# Shaping a minibinder against a peptidase C39 domain

The target is a peptidase C39 domain-containing protein from Ignavibacteriota.

Target sequence: MSRFVNKIFNYLKSIEEFIDPTSICLDINKSVQLDRFSCGIHSAFMILNYFNKVKYLREINYNTELLKKDGIDTEPLLNIIRNFNCSVKVNSNAFLSDITKSINDKNPILISVDDGEHWVVVYGYSMNSIFVLDPSPLSAIRCRWNVKTFLKRWDENWIAVVSDK

The site spans its N-terminal helix, a loop around Leu34 and a patch near Leu57. The binder is an 89-residue miniprotein.

Starting binder: QELILFFGFKITEEELYKKVKKIEKAIKKIGKMGIVTKEDVKEEKAKLKKIYKEAKKTGDYTPIIDALYDAFNVLNQFGVLDEEFFIFQ

Predicted complex (target, then binder):
């Protein structure tokens, strides 16, 4: 990364603590999709980049035409993450305390939102909010969803906790 | 007609150049916000121009695509990029 990019990234990190001193955040670089269908690939990339498994999105092998047609289902997406020497633990009946415990353990969480139509990454929390990295190009900022909003959008109380292998 | 692979999409060199110019414009906008210095803005724009010029000479556009994406990911968070940059069909 250039000096310019690093300065912007460090500025974004510094304002998170200033906004809410109760926040706990993982140091994850946001990755933004350039289309309307690759949210799963970008979510996997953010997690794999956090664990230093990949530096560039192009290191993740995917079929753009298939992704455009069908998106990516749960198990193929988790297998991408596993194939880069990460462990994935699924909980299909999770509580908010499972999320905060994972973040305290420095493990990001893959979730689906909006009735399973979209993939995002939980990277942090505060007293009253869950912090989400949304790869959608229409989400220009890091998302700090209050608990009510998070619970509305969260699909099936399902999480995939990713840890380094 | 020579096409460049850009995140799974085939684009022309003219389309890539337009993306470089959009990033340069966004870098200038960030500079006006006081987050980085004028020197930082000049340095980053000069870096992108150099990388793009080298890509044209070698035919290897990977370095400029990587540099654009690094910049895009931080700049997008400030809403300083036109929607046209990042929406593909």
């Amino acid at each position: 990364m250039s000096r310019f990019v690093n300065k912007i990234f460090n500025y974004l990190k510094s304002i998170e603590e200033f906004i809410d001193p109760t926040s706990i955040c993982l140091d994850i670089n946001k990755s933004v999709q350039l289309d309307r269908f690759s949210c799963g690939i970008h979510s996997a990339f953010m997690i794999l980049n956090y664990f230093n498994k990949v530096k560039y999105l192009r290191e993740i092998n995917y079929n753009t035409e298939l992704l455009k047609k069908d998106g990516i289902d749960t198990e193929p997406l988790l297998n991408i993450i596993r194939n880069f020497n990460c462990s994935v633990k699924v909980n299909s009946n999770a509580f908010l305390s499972d999320i905060t415990k994972s973040i305290n353990d420095k493990n990001p969480i893959l979730i689906s939102v909006d009735d399973g139509e979209h993939w995002v990454v939980v990277y942090g929390y505060s007293m009253n909010s869950i912090f989400v990295l949304d790869p959608s190009p229409l989400s220009a900022i890091r998302c700090r969803w209050n608990v009510k909003t998070f619970l509305k959008r969260w699909d099936e109380n399902w999480i995939a906790v990713v840890s380094d292998k | 007609q020579e096409l460049i692979l850009f995140f799974g999409f085939k684009i022309t060199e003219e389309e890539l150049y337009k993306k470089v110019k959009k990033i340069e414009k966004a870098i200038k906008k960030i500079g006006k916000m006081g987050i980085v210095t004028k020197e930082d803005v000049k340095e980053e724009k000069a870096k992108l121009k150099k990388i793009y010029k080298e890509a044209k000479k070698t035919g290897d556009y990977t370095p400029i695509i990587d540099a654009l994406y690094d910049a895009f990911n931080v700049l997008n968070q400030f809403g300083v990029l036109d929607e046209e940059f990042f929406i593909f069909q």

All structures here are computer models, and binding effects are predicted from them rather than measured. Each round alters the best design so far, called the parent. Changes always refer to binder positions.

## Along the target's N-terminal helix

Will K47S, L75W and N76V let the binder engage the target more strongly? No, less strongly, the model predicts. In the binder's third helix, Trp75 keeps leucine's contact with target Phe4 and adds Ile8, while position 76 remains peripheral. In the second helix, Ser47 loses lysine's contact with target Ser2, possibly because it is too short.

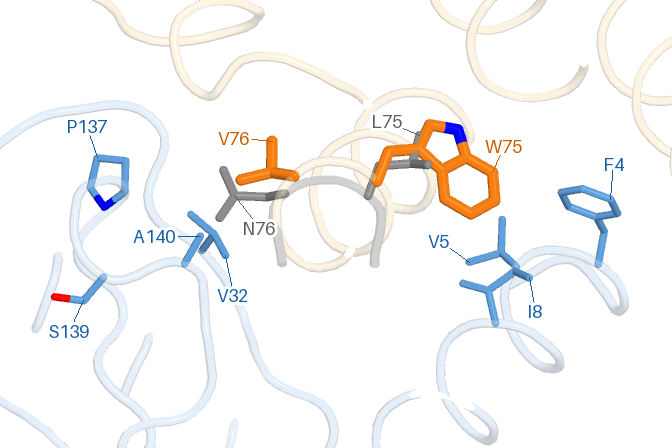
L75W and N76V near target Phe4, Ile8 and Ala140, with old side chains gray, new ones orange and target residues blue. Throughout, dashed lines are the polar contacts of just the one model drawn; the discussion ignores those that don't recur across predictions.

Is there any binding benefit from V36Y, D70V and F78W? None: they are a large predicted liability, and no reliable complex emerges. In the parent, loop residue Val36 rests on target Phe4, Lys7 and Ile8, and third-helix Phe78 on Ile8, Tyr11 and Leu12, while Asp70 only grazes the target. Larger rings may overcrowd this helix face.

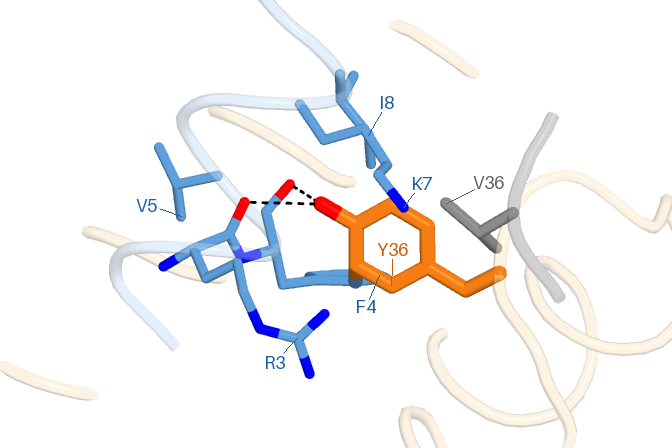
V36Y beside target Phe4, Lys7 and Ile8.

## Around the Leu34 loop

Is the F9Y, T62E, F72I variant expected to keep, gain or lose binding? It is likely to lose some. Tyr9, on the binder's second strand, gains a hydrogen bond to target Asp35, and Glu62 forms a salt bridge with target Arg58. However, Ile72 hardly reaches target Val32 and Leu34, which phenylalanine covered, and binder Phe88 loses its backbone hydrogen bond to Leu34. The polar gains may not repay those losses.

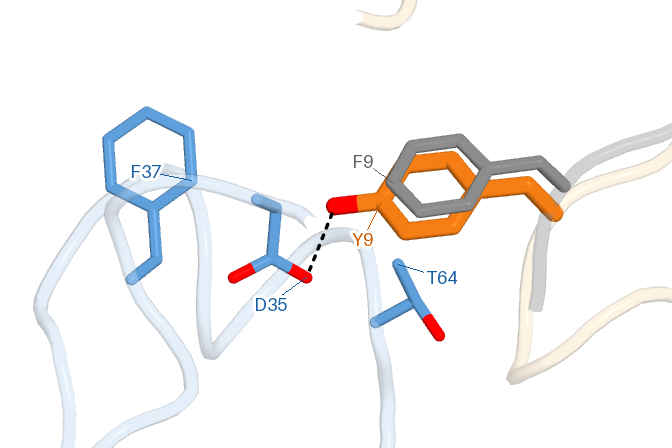
F9Y with target Asp35, Phe37 and Thr64.

How does predicted affinity respond to F86Y? It rises, and this variant becomes the parent. The ring, in the binder's C-terminal loop, moves from target Leu34 to Pro137, while binder Phe85 takes up Leu34. Tyrosine's hydroxyl may prefer a less greasy setting, though it shows no hydrogen bond to the target.

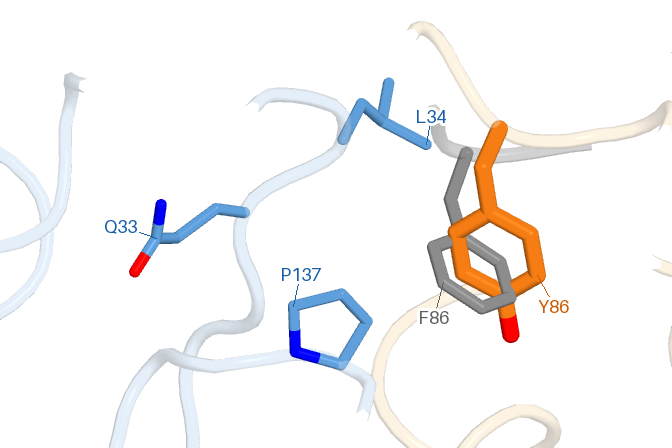
F86Y with target Gln33, Leu34 and Pro137.

If the E44I, N73Q, F85S variant were made, would it lose grip? Yes, its predicted grip loosens sharply, with no dependable pose. In the parent, second-helix Glu44 hydrogen-bonds to target Ser2, third-helix Asn73 bonds to the backbone of target Val32, and Phe85 covers Leu34. Isoleucine cannot make the first bond, glutamine may overshoot the second, and serine offers little hydrophobic surface.

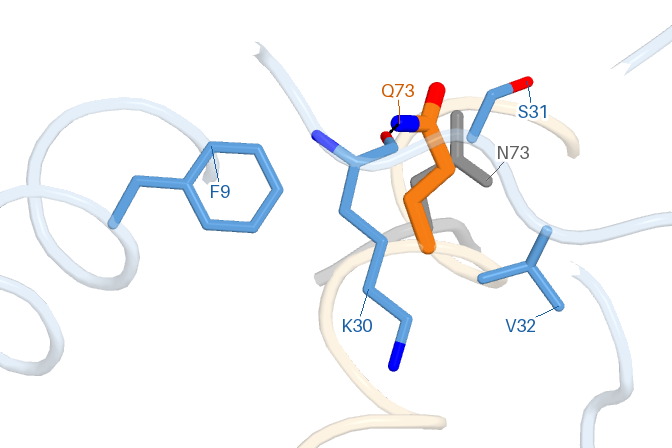
N73Q near target Lys30, Ser31 and Val32.

## The binder's N-terminal strands and third helix

Does the F7A variant hold on more tightly? Seemingly not; its modelled grip loosens. Phe7, in the loop between the binder's strands, lies against target Phe37, Ser38, Ile41, His42, Leu57 and Leu67. Alanine gives these up for a backbone hydrogen bond to target Thr64, which apparently cannot replace the ring's packing in this parent.

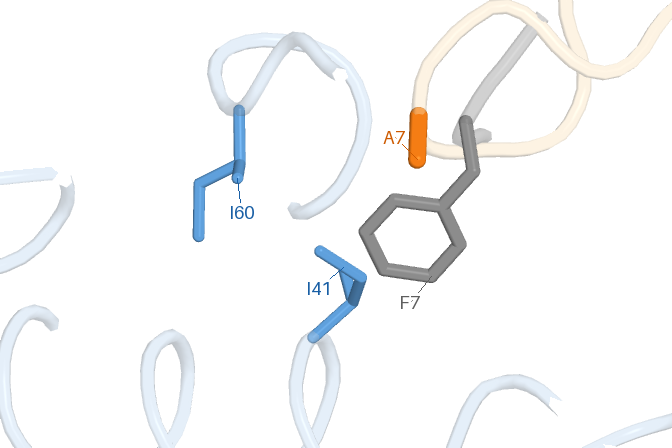
F7A near target Ile41 and Ile60, with the old binder overlaid on the new pose.

Will F6W, E44R and Q77Y strengthen engagement? No, predicted binding is far weaker, and the model cannot place the binder convincingly. In the parent, first-strand Phe6 meets target Leu57 and Arg58, and Gln77 meets target Leu12 and Lys30. Bulkier replacements may fit poorly, and Arg44 would bring positive charge near target Arg3 and Lys7.

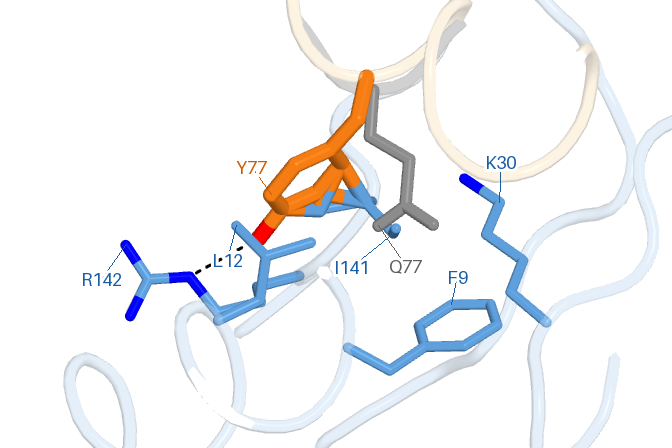
Q77Y near target Leu12, Lys30 and Ile141.

Does F78M bring any binding benefit? None; it is a predicted liability. Flexible methionine touches the same target Ile8, Tyr11 and Leu12 as the ring did. Farther away, binder Phe6 leaves target Leu57, and Phe7 trades target Ser38 and Ile41 for Leu34. The local contacts do not explain the decline.

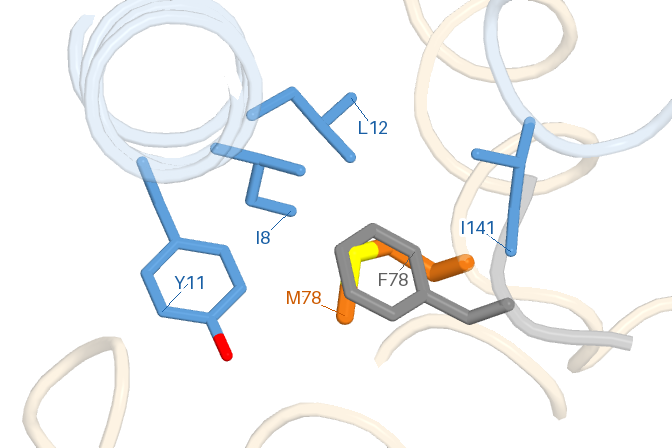
F78M against target Ile8, Tyr11 and Leu12.

## The helix face and the binder's tail

Should E43H, F78L and F88W keep, gain or lose binding? They are expected to lose a great deal. Leu78 retains the ring's partners, and Trp88, in the tail, adds target Leu138 to Arg36 and Pro137. Second-helix His43, however, drops glutamate's salt bridge to target Arg3. That lost charge pairing is a plausible cause, though it is not tested alone.

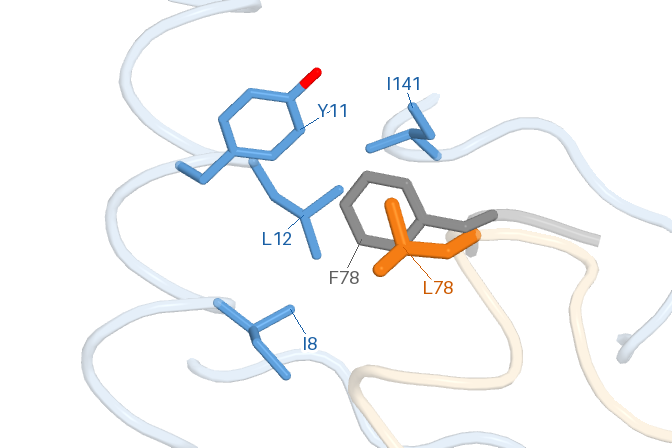
F78L against target Ile8, Tyr11 and Leu12.

What happens to predicted affinity with E44Q, F85N and F88Y? It falls steeply. Gln44 still touches target Phe4 but loses the hydrogen bond to Ser2. Polar Asn85 leaves target Leu34, and Tyr88 shifts there from Arg36 and Pro137. Binder Ile30 and Ile35 also lose contacts on the target's helix, suggesting a widely disturbed fit.

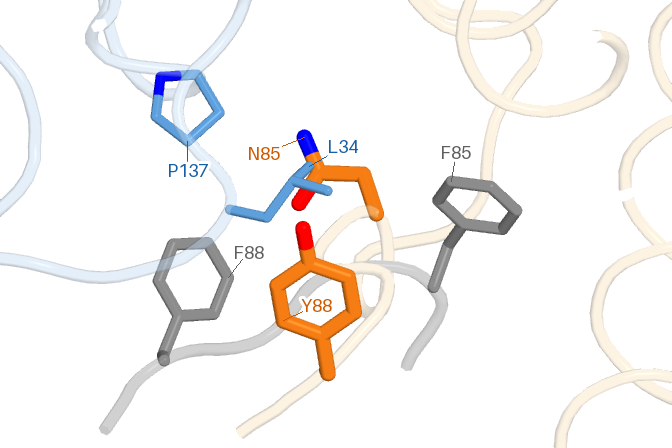
F88Y and F85N near target Leu34 and Pro137, with the old binder overlaid on the new pose.

Would I30V, T62N and F78M cost the binder grip? No, its predicted grip tightens, and all three carry forward into the new parent. First-helix Val30 touches target Ile8 as well as Phe4, Asn62 stays against target Arg58, and Met78 keeps its hydrophobic partners. Binder Asn73 also gains a hydrogen bond to the backbone of target Lys30. Since F78M alone was unfavorable, the benefit presumably comes from the other changes or from the combination.

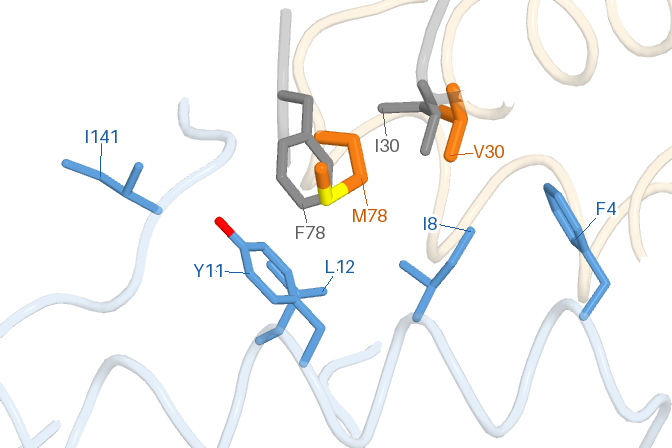
F78M and I30V along target Phe4, Ile8, Tyr11 and Leu12.

Does the F9Y, V74Y, F88Y variant hold on more tightly? Seemingly not; its computed grip loosens greatly. Tyr9 stays on target Phe37, and Tyr88 adds target Pro137 to Arg36. Third-helix Tyr74 keeps target Val5 and Ile8 but loses target Phe9, and Asn73's new bond disappears. A large ring may sit badly where compact valine fitted.

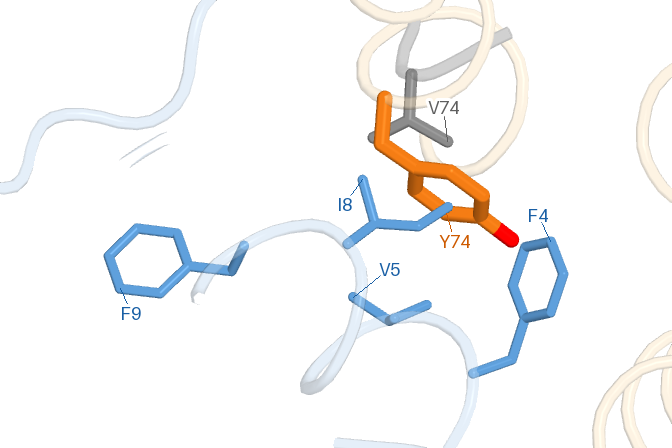
V74Y beside target Phe4, Val5, Ile8 and Phe9.

## From target Ser2 to the Leu57 patch

Will F6Y, E44D and F72M make the binder engage more strongly? No, much less strongly in the model. Tyr6 gains target Leu57 and Arg58, and the shorter Asp44 preserves contact with target Phe4 and the bond to Ser2. Met72 keeps target Leu34 but loses Val32. As with isoleucine earlier, removing this ring may leave the loop poorly covered, although neither replacement is tested alone.

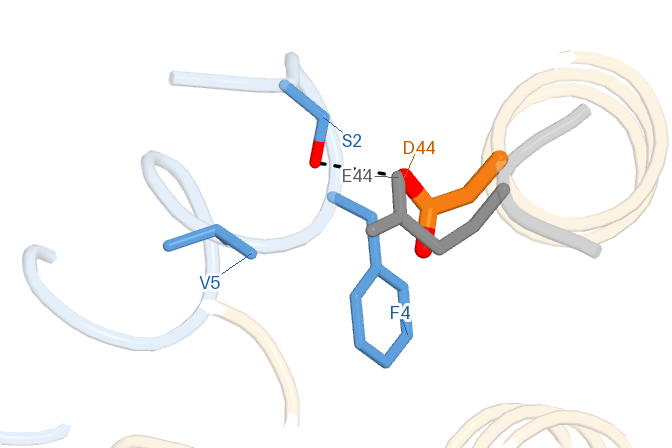
E44D with target Ser2, Phe4 and Val5.

Is any binding benefit gained from F7A, F9V and Y69H? Yes, a predicted benefit, making this the parent. Ala7 exchanges target Leu34 and Leu57 for Tyr62 and a backbone hydrogen bond with Thr64, and Val9 moves from target Phe37 to Thr64. Third-helix His69 loses tyrosine's bond to target His42 but keeps those to Ser31 and the Val32 backbone. Binder Asn76 now bonds to the backbone of target Pro137.

Smaller side chains may let the strands settle against target Thr64. F7A alone hurt an earlier parent, where the ring had more extensive packing to lose, so its value appears to depend on context.

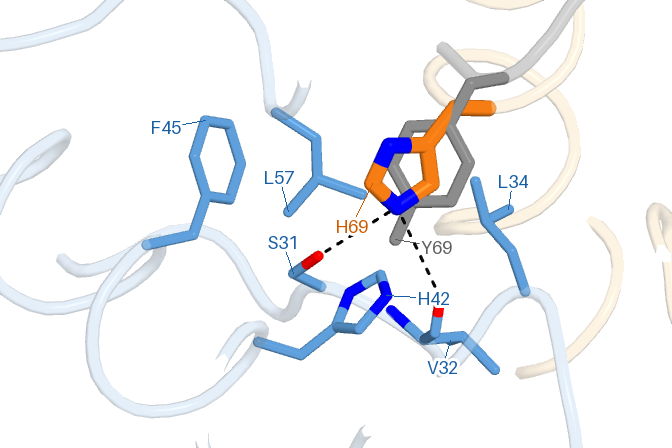
Y69H among target Ser31, Val32, Leu34, His42 and Leu57.

Is the F6R, I27A, A71V variant expected to keep, gain or lose binding? It is likely to lose some. Arg6 hydrogen-bonds to the backbone of target Arg58 but abandons Leu57 and Tyr62, and sets like charges side by side. First-helix Ala27 still touches target Phe4, and Val71 only brushes the target. Reduced hydrophobic packing may outweigh the new bond.

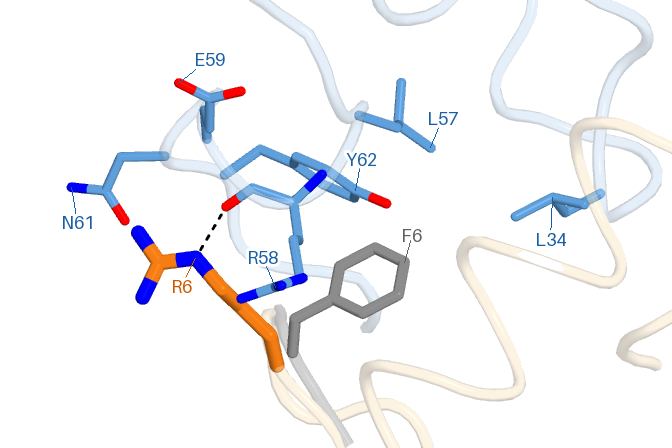
F6R near target Leu57, Arg58 and Tyr62.

## What the target wants

The best design carries F7A, F9V, I30V, T62N, Y69H, F78M and F86Y, and is predicted to bind far better than the starting binder.

Final binder: QELILFAGVKITEEELYKKVKKIEKAIKKVGKMGIVTKEDVKEEKAKLKKIYKEAKKTGDYNPIIDALHDAFNVLNQMGVLDEEFYIFQ

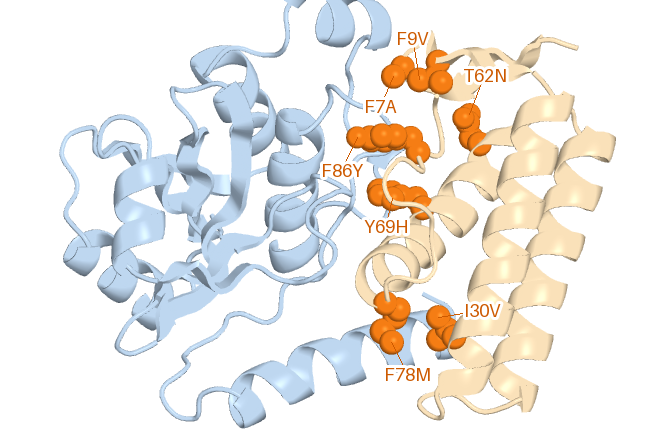
The final complex, with the target pale blue, the binder pale orange and side chains that differ from the start as orange spheres.

Against target Phe4, Val5, Ile8, Tyr11 and Leu12, the predictions favor hydrophobic side chains of modest size: binder Ile27, Val30, Ile35, Val36, Val74, Leu75 and Met78. Acids line the edges, with binder Asp40 and Glu43 pairing with target Arg3, Asp40 also with Lys7, and Asp66 with Arg58. Binder Glu44 bonds to target Ser2.

Around the Leu34 loop, they favor aromatic cover from binder Phe72, Tyr86 and Phe88, with polar His69, Asn73 and Asn76 bonding to the target's backbone. F86Y is the only change that helps in isolation. Near target Tyr62 and Thr64, they favor a ring at binder position 6 and, alongside His69, small residues at 7 and 9.

They disfavor larger rings against the N-terminal helix, replacing Glu43, Glu44 or Phe72, and trading hydrophobic packing for a stray polar bond. These cautions come mostly from combined changes, so the blame on any one position is tentative.